# Reading a nanobody interface with ribonuclease P protein

The target was the ribonuclease P protein component from Campylobacter majalis.

Target sequence: MGFESLKDSKEFSLVYKEAKKWHSDVCVLFYKPSQENKIAVVASKKVGKAVVRNKSKRLLKSAFVSIARDGLVSQGTYVMIAKGGLDNFSFVNILKSLKWSMKKLGCLR

Starting nanobody (VHH), numbered sequentially along the chain: DVQLQASGGGSVQAGGSLRLSCVASQNISSAKSVGWYRQVPGSQRERVALIDDDLPLYAGSVEGRFTISRDNAKNSIYLQMNNLKPEDSAVYYCRADLGKEYWGQGTQVTVSS

Here is the predicted structure of the unmutated complex.
Amino acid sequence: MGFESLKDSKEFSLVYKEAKKWHSDVCVLFYKPSQENKIAVVASKKVGKAVVRNKSKRLLKSAFVSIARDGLVSQGTYVMIAKGGLDNFSFVNILKSLKWSMKKLGCLR
Amino acid sequence: DVQLQASGGGSVQAGGSLRLSCVASQNISSAKSVGWYRQVPGSQRERVALIDDDLPLYAGSVEGRFTISRDNAKNSIYLQMNNLKPEDSAVYYCRADLGKEYWGQGTQVTVSS
């Protein structure tokens, strides 16, 4: 299952305003059902310096891709906002947390 | 107002064990997440272990060595720390998220080589 980058600012605004969301200690996950599969990972300066922000985005994207590759995710638009300190969790724990958030949002098949 | 009281810190040789306890002044069974953080002077507080909506999560540096648990009947959060290393030395703080964050006062853990 392939996902394209979400780039449209209007679509980001719609997701933030209308999508279901779940807060975890790893990230805030937004999910909006859609005919297209789109993903974005966001890390603000609150997460840390550029190196930490980029690592955090890569970890979340890799976790999402892993779950999506297993065919476990619903079609739609996903936005993940990284929380500070997620880079000191193991990848296994990031995966567990993201799966849990998806389960809570009803987007884990 | 919730008050958290951390205890169980102390000095131990590398390879040893400690068990931290955190007792809440009132019921915390509804907390979104509870957990333990640690801080070394001059650094930011870092996540160590937490229970996020019943899901235990661990920092990579402690996975396999530390175990977090909670006892809702006793309003308590625990951290079992095994195979301690000098780099685990820090002040350990418990935390509960009940819409507002509540923090314990901290308990010092010192691990000598």
């Amino acid at each position: 299952m392939g996902f394209e980058s979400l780039k449209d600012s209007k679509e980001f605004s719609l997701v933030y305003k209308e999508a279901k969301k779940w807060h975890s200690d790893v990230c805030v996950l937004f999910y909006k059902p859609s005919q297209e599969n789109k993903i974005a990972v966001v890390a603000s300066k609150k997460v840390g310096k550029a190196v930490v922000r980029n690592k955090s985005k890569r970890l979340l994207k890799s976790a999402f891709v892993s779950i999506a590759r297993d065919g476990l995710v619903s079609q739609g638009t996903y936005v993940m906002i990284a929380k500070g300190g997620l880079d000191n969790f193991s990848f296994v724990n990031i995966l567990k947390s993201l799966k849990w958030s998806m389960k809570k949002l009803g987007c884990l098949r | 107002d919730v008050q958290l009281q951390a205890s169980g810190g102390g000095s131990v040789q590398a390879g040893g064990s400690l068990r931290l306890s955190c007792v809440a002044s009132q019921n915390i069974s509804s907390a979104k997440s509870v957990g333990w953080y640690r801080q070394v002077p001059g650094s930011q507080r870092e996540r160590v272990a937490l229970i996020d909506d019943d899901l235990p999560l661990y920092a990579g540096s402690v996975e396999g060595r530390f175990t977090i648990s909670r006892d809702n009947a006793k309003n308590s959060i625990y951290l079992q720390m095994n195979n301690l290393k000098p780099e685990d030395s820090a002040v350990y703080y418990c935390r509960a998220d009940l819409g507002k964050e509540y923090w314990g006062q901290g308990t010092q853990v010192t691990v000598s080589s």

All structures and outcomes described here came from computational predictions of the complex and its interface, and none was measured.

## CDR2 and the target surface around D25 and F89

The first candidate changed D to G at position 54, in the binder's CDR2. In the modelled complex, this variant bound more favorably than the starting nanobody, and it became the working design.

Neither the aspartate nor the glycine made a lasting contact with the target. The only change in contacts was next door, where binder D53 lost a backbone hydrogen bond to target W100, so the contacts did not explain the gain. Glycine can adopt backbone angles that are unfavorable for other residues, and it may have let the loop turn with less strain.

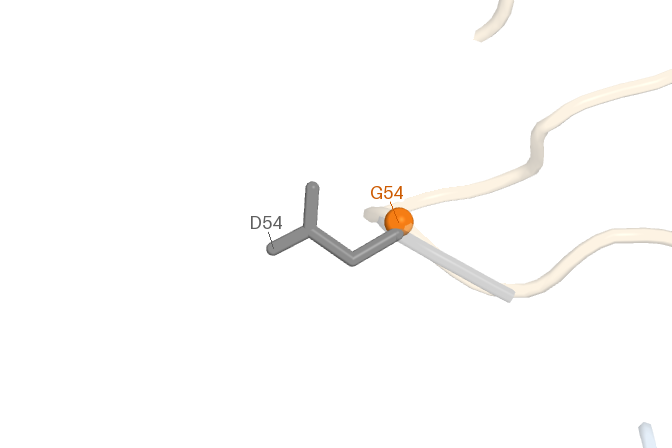
The mutation D to G at position 54, with the old side chain in gray and the new in orange; target residues are blue in the close-ups, though none lay near enough to be drawn here. Each close-up shows one of several predicted models, with close polar atoms joined by dashes; the text goes by what most predictions agree on, which may be fewer bonds.

The next candidate changed L to P at position 50, also in CDR2. With this mutation introduced, binding to the target was predicted to improve, and P50 joined G54 in the working design.

The leucine had rested against target D25 and F89, and the proline touched the same residues. The difference appeared at binder R47, a framework residue, which now lay against target D25 and formed a salt bridge with it. Proline is compact and nonpolar, and it restricts the backbone. It may have preserved a hydrophobic contact with F89 while reshaping the site so that the arginine could reach the aspartate.

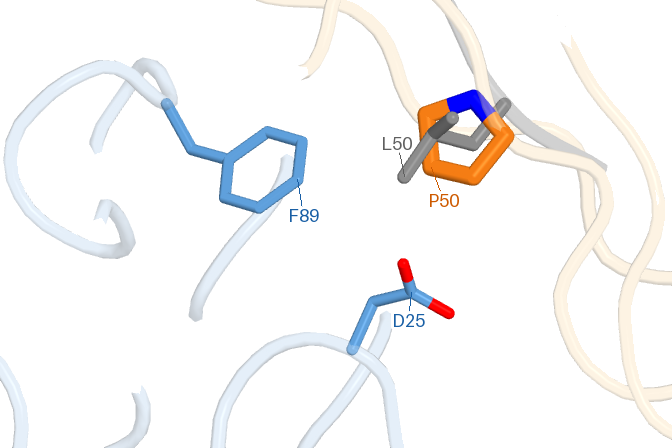
The mutation L to P at position 50, beside target D25 and F89.

## CDR1 beside target D25 and K83

In CDR1, a candidate changed S to R at position 33. Recognition of the target was predicted to deteriorate sharply, so the working design kept its serine.

S33 had made a hydrogen bond to target D25. An arginine might seem a natural partner for that aspartate, but R33 formed no salt bridge and instead placed its positive charge near target K83. Binder D52 also lost its contacts with D25, including a hydrogen bond to the backbone, while gaining a backbone hydrogen bond to target W100. The long side chain probably both introduced repulsion and disturbed a polar arrangement that the small serine had fitted.

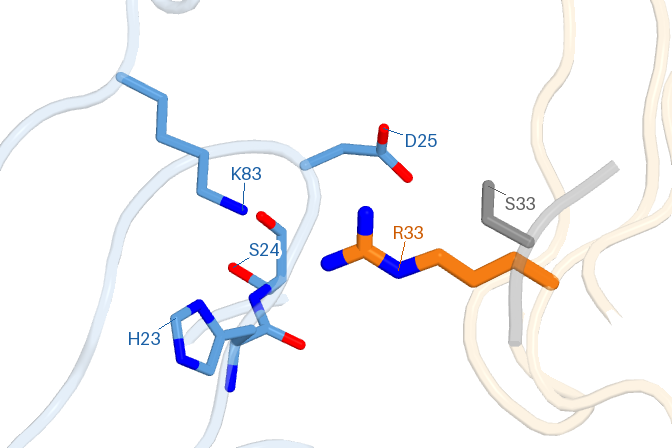
The mutation S to R at position 33, with target H23, S24, D25 and K83.

## CDR2 along the target helix

Another candidate changed L to F at position 55. Owing to this mutation, the modelled complex weakened greatly, and the leucine was retained.

Binder L55 had nestled against target K96 and W100, where the hydrocarbon part of the lysine and the indole ring offered nonpolar surface. The phenylalanine variant could not be placed reliably on the target, so its contacts were unknown. One plausible reading was that a rigid ring fitted this surface less well than a branched aliphatic chain, even with a tryptophan nearby.

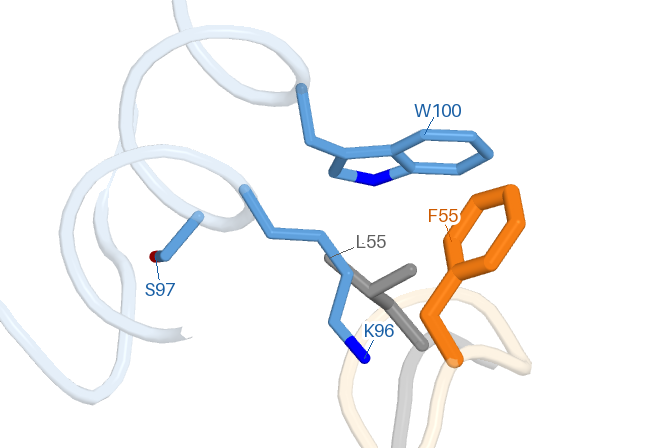
The mutation L to F at position 55, laid onto the earlier design's pose, with target K96, S97 and W100.

Further along CDR2, a candidate changed Y to W at position 58. Edited this way, the binder was expected to bind far less strongly, and the mutation was not kept.

Binder Y58 had engaged target N93 through a backbone hydrogen bond, which tryptophan could in principle also make. Yet the prediction gave no dependable arrangement for the variant, and the known contact did not explain so large a loss. The bulkier indole may have been hard to accommodate without shifting the backbone.

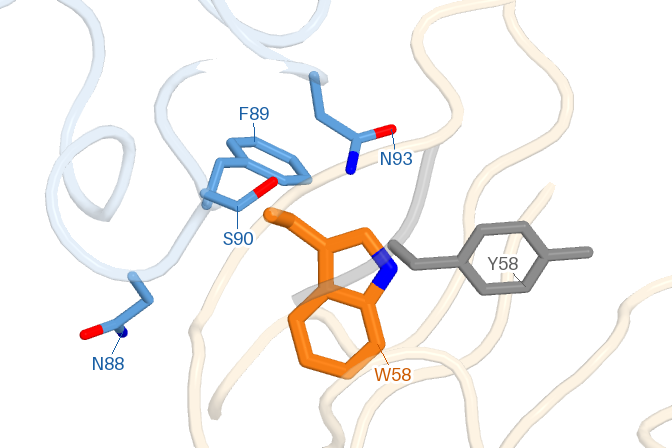
The mutation Y to W at position 58, superimposed on the earlier design's pose, with target N88, F89, S90 and N93.

The following candidate changed L to F at position 57. Against the working design, it lost heavily on predicted affinity and was set aside.

Binder L57 had sat among target F89, N93 and S97, spanning a loop residue and the adjoining helix. With phenylalanine there, the binding geometry became uncertain. As at position 55, keeping the side chain hydrophobic was not enough, which suggested that the size and shape of leucine mattered along this helix.

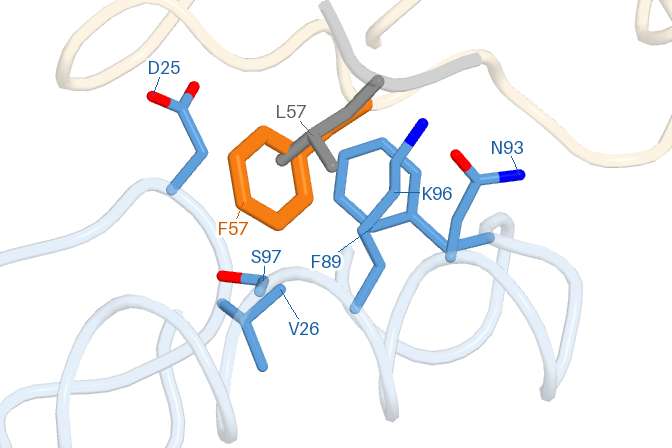
The mutation L to F at position 57, laid onto the earlier design's pose, with target residues including F89, N93 and S97.

## CDR1 and target residues 23 to 25

A candidate in CDR1 changed K to R at position 32. In the computed complex, the variant bound more favorably than the working design, and R32 was carried forward with P50 and G54.

Although K32 had touched target H23 in the starting design, it had no persistent target contact by this stage. The arginine lay against target H23 and S24 and formed a salt bridge with D25. Its longer reach and broad guanidinium group probably made that pairing easier than it had been for lysine. R32 also came near the positive charge of target K83, but the new contacts apparently outweighed any repulsion.

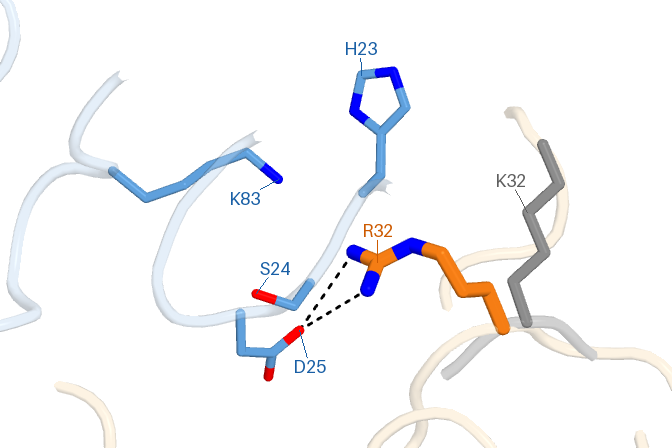
The mutation K to R at position 32, with target H23, S24, D25 and K83.

The next candidate changed R to H at position 32. Once histidine was introduced, predicted binding weakened severely, so the arginine stayed.

No trustworthy placement emerged for this variant. Histidine is shorter than arginine and mostly uncharged near neutral pH, making it an unlikely substitute in the salt bridge to target D25. Taken with the lysine result, this suggested that the position benefited from positive charge combined with the reach and shape of arginine.

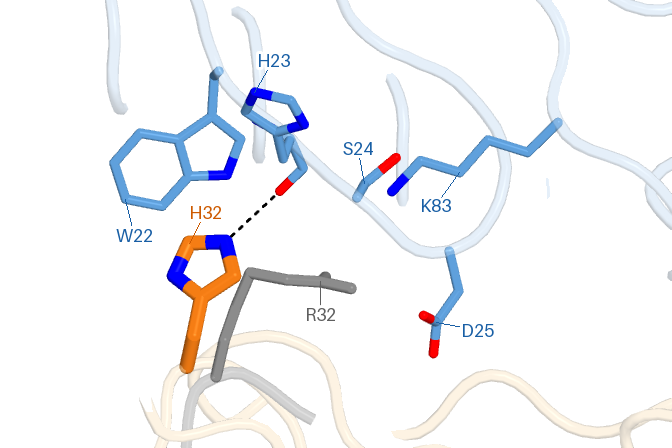
The mutation R to H at position 32, with target W22, H23, S24, D25 and K83.

## CDR2 near target N93, and the CDR3 loop

A further candidate changed Y to W at position 58, this time in the design carrying R32. Recognition of the target was again predicted to deteriorate sharply, and the tyrosine remained.

Y58 had still been making its backbone hydrogen bond to target N93, and the tryptophan variant again lacked a well-defined position on the target. The added CDR1 contacts did not rescue it, which was consistent with a difficulty local to position 58.

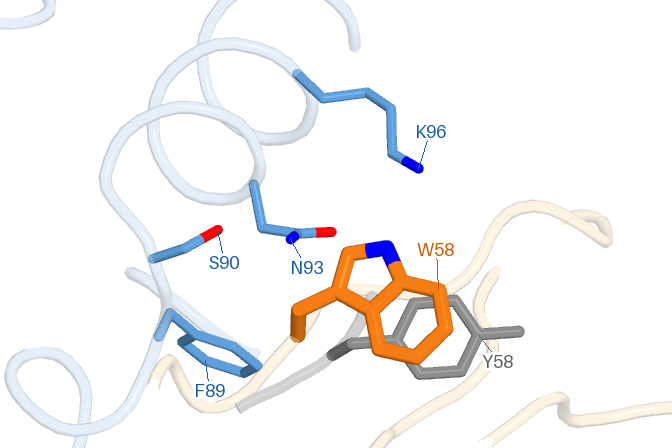
The mutation Y to W at position 58, overlaid on the earlier design's pose, with target F89, S90, N93 and K96.

In the binder's CDR3, a candidate changed K to R at position 100. The modelled complex stayed about as strong as before, and the working design kept K100.

Neither side chain engaged the target in a sustained way. The same exchange had brought new contacts at position 32, but here it probably just replaced one positive group with another that also lacked a partner on the target.

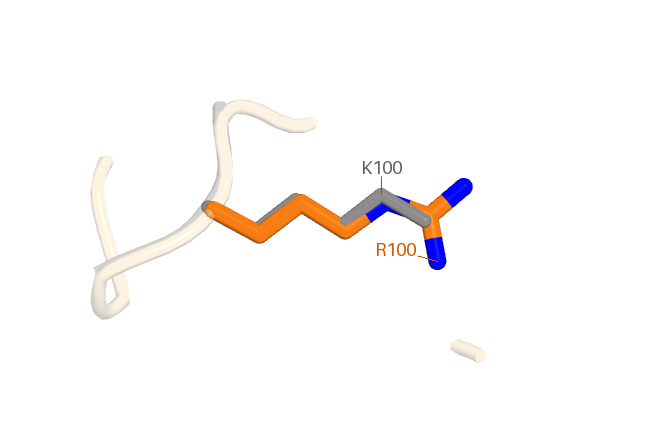
The mutation K to R at position 100 of the binder, with no target residue close enough to be drawn.

## CDR2 from target F89 to W100

The next candidate changed P to F at position 50. With this mutation, the binder was predicted to bind much more strongly, and F50 replaced the proline in the working design.

Like leucine and proline before it, phenylalanine contacted target D25 and F89. Around it, binder R47 gained contacts with target G85 and N88, including a backbone hydrogen bond to N88, while binder D53 lost touch with target W22. The aromatic ring may have matched F89 better and helped seat the framework against the target. Size alone could not explain the series, since the smaller proline had also improved on leucine. Both gains came with new R47 contacts, suggesting that position 50 acted partly through that neighbor.

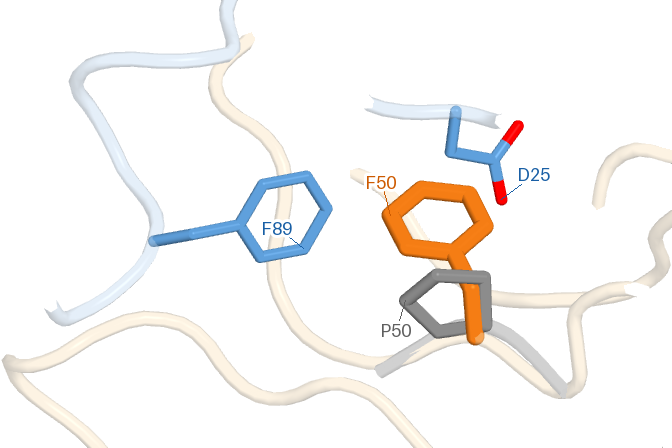
The mutation P to F at position 50, beside target D25 and F89.

Another candidate changed L to W at position 55. It fell far behind the working design on predicted affinity and was dropped.

The leucine had still been lying against target K96 and W100, whereas the tryptophan variant gave too uncertain a complex for contacts to be assigned. Both aromatic replacements at this position had now fared badly, supporting the inference that the site suited a smaller, aliphatic side chain.

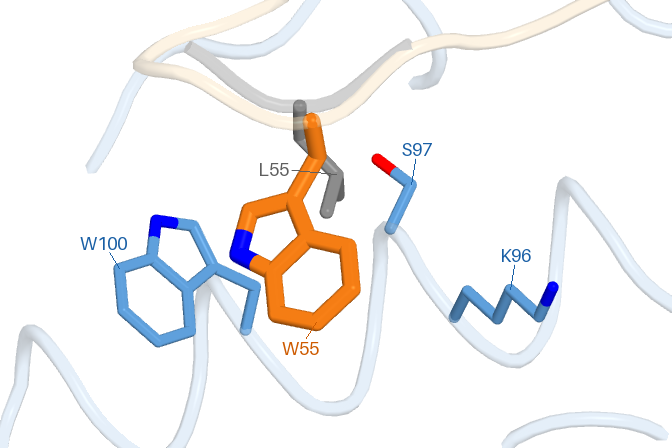
The mutation L to W at position 55, with target K96, S97 and W100.

## Polar contacts at target D25 and N93

A candidate in CDR2 changed D to E at position 52. In the modelled complex, it bound far less favorably than the working design, which kept D52.

Binder D52 had fitted against target S24 and D25 and hydrogen-bonded to the D25 backbone, despite the like charges of the aspartates. The glutamate variant had no reliable binding arrangement. Because the charge was unchanged, the extra methylene group was the likely cause, perhaps pushing the carboxylate out of hydrogen-bonding position.

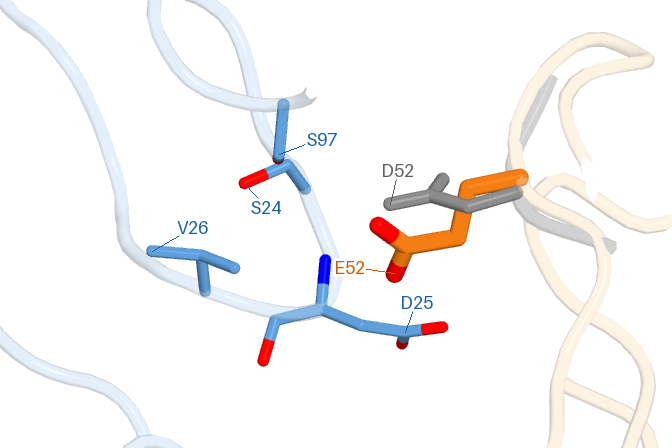
The mutation D to E at position 52, laid onto the earlier design's pose, with target S24, D25, V26 and S97.

The following candidate changed S to V at position 33. With valine introduced, binding was predicted to weaken greatly, and the mutation was discarded.

The prediction left the variant's placement unresolved. Valine is fairly small, but it has no hydroxyl with which to reproduce the serine's hydrogen bond to target D25. Its branched, nonpolar side chain may also have crowded that charged group.

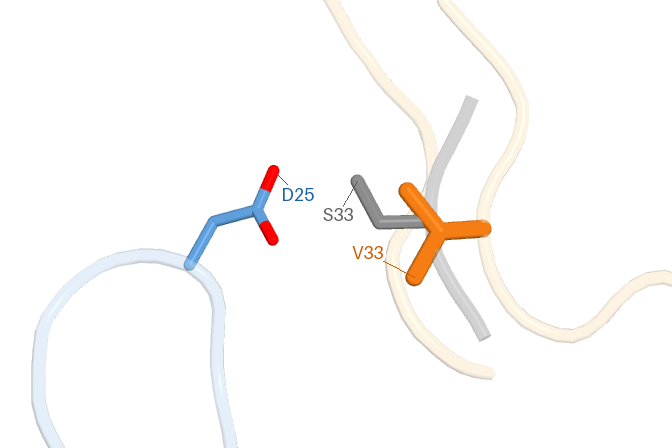
The mutation S to V at position 33, beside target D25.

Another candidate changed Y to N at position 58. Recognition of the target was expected to deteriorate, so the working design retained Y58.

The asparagine preserved the backbone hydrogen bond to target N93, but binder E63, in the framework, lost its hydrogen bond to target S90. The tyrosine ring may therefore have helped position the neighboring stretch of the binder. With a clear loss for the smaller asparagine and a large one for the bulkier tryptophan, tyrosine appeared the best fit of those tried.

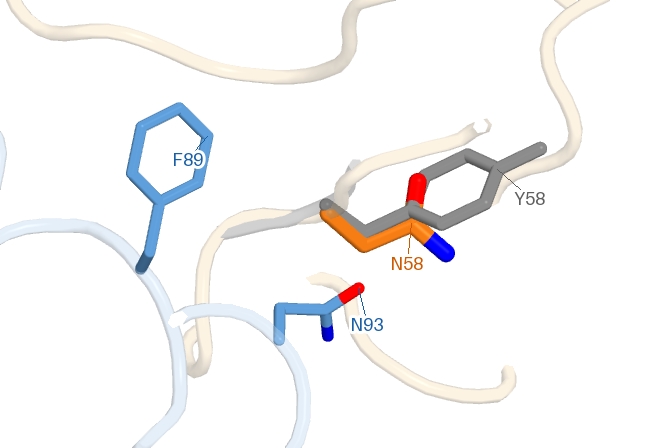
The mutation Y to N at position 58, with target F89 and N93.

In CDR1, a candidate changed S to H at position 33. Owing to this mutation, the computed complex became much weaker, and the serine was kept.

The variant could not be positioned with confidence. Histidine can form hydrogen bonds, but its ring would present them farther from the backbone than the serine hydroxyl that met target D25. Together with arginine and valine, it suggested that this position needed a side chain both small and polar.

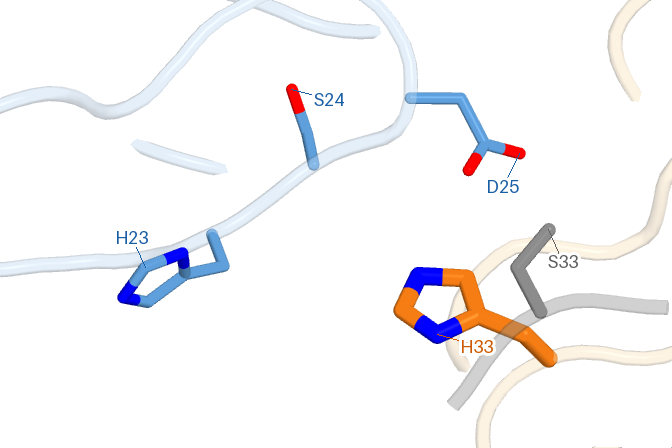
The mutation S to H at position 33, with target H23, S24 and D25.

## The whole interface

The best design overall combined K to R at position 32, L to F at position 50 (by way of proline) and D to G at position 54. It was predicted to bind far better than the starting nanobody, and its interface was modelled with confidence.

Final sequence: DVQLQASGGGSVQAGGSLRLSCVASQNISSARSVGWYRQVPGSQRERVAFIDDGLPLYAGSVEGRFTISRDNAKNSIYLQMNNLKPEDSAVYYCRADLGKEYWGQGTQVTVSS

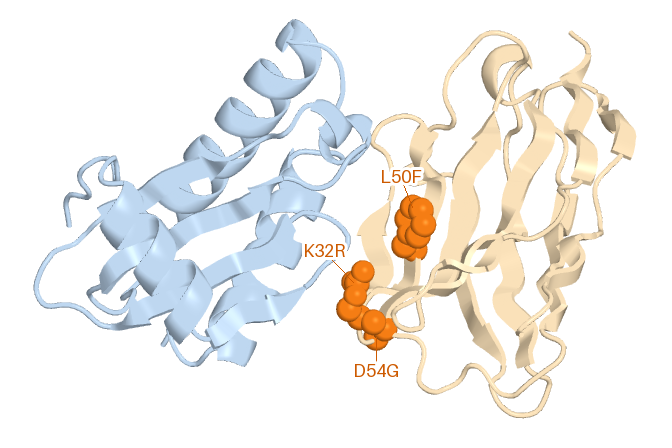
The whole final complex, with the target in pale blue, the binder in pale orange and the side chains that differed from the start as orange spheres.

The predictions favored a binder that surrounded target D25 with well-placed polar groups. Binder R32, R47 and R95 formed salt bridges with it, S33 supplied a small hydrogen-bonding side chain, and the short D52 reached its backbone. Beside this cluster, an aromatic F50 was preferred against target D25 and F89.

Along the target helix, the predictions favored leucines at binder positions 55 and 57, with glycine at 54 and tyrosine at 58. Binder D53 paired with target W100 and K104, P56 with K96, A59 and G60 with N88, and E63 with S90 and N93. These supporting positions, like R47 and R95, were never mutated, so their preferences remained untested.

The predictions disfavored aromatic rings at binder positions 55 and 57, tryptophan or asparagine at 58, histidine at 32, a longer acid at 52, and every replacement tried for S33. Added bulk was rewarded only at positions 32 and 50, where it came with new contacts to the target.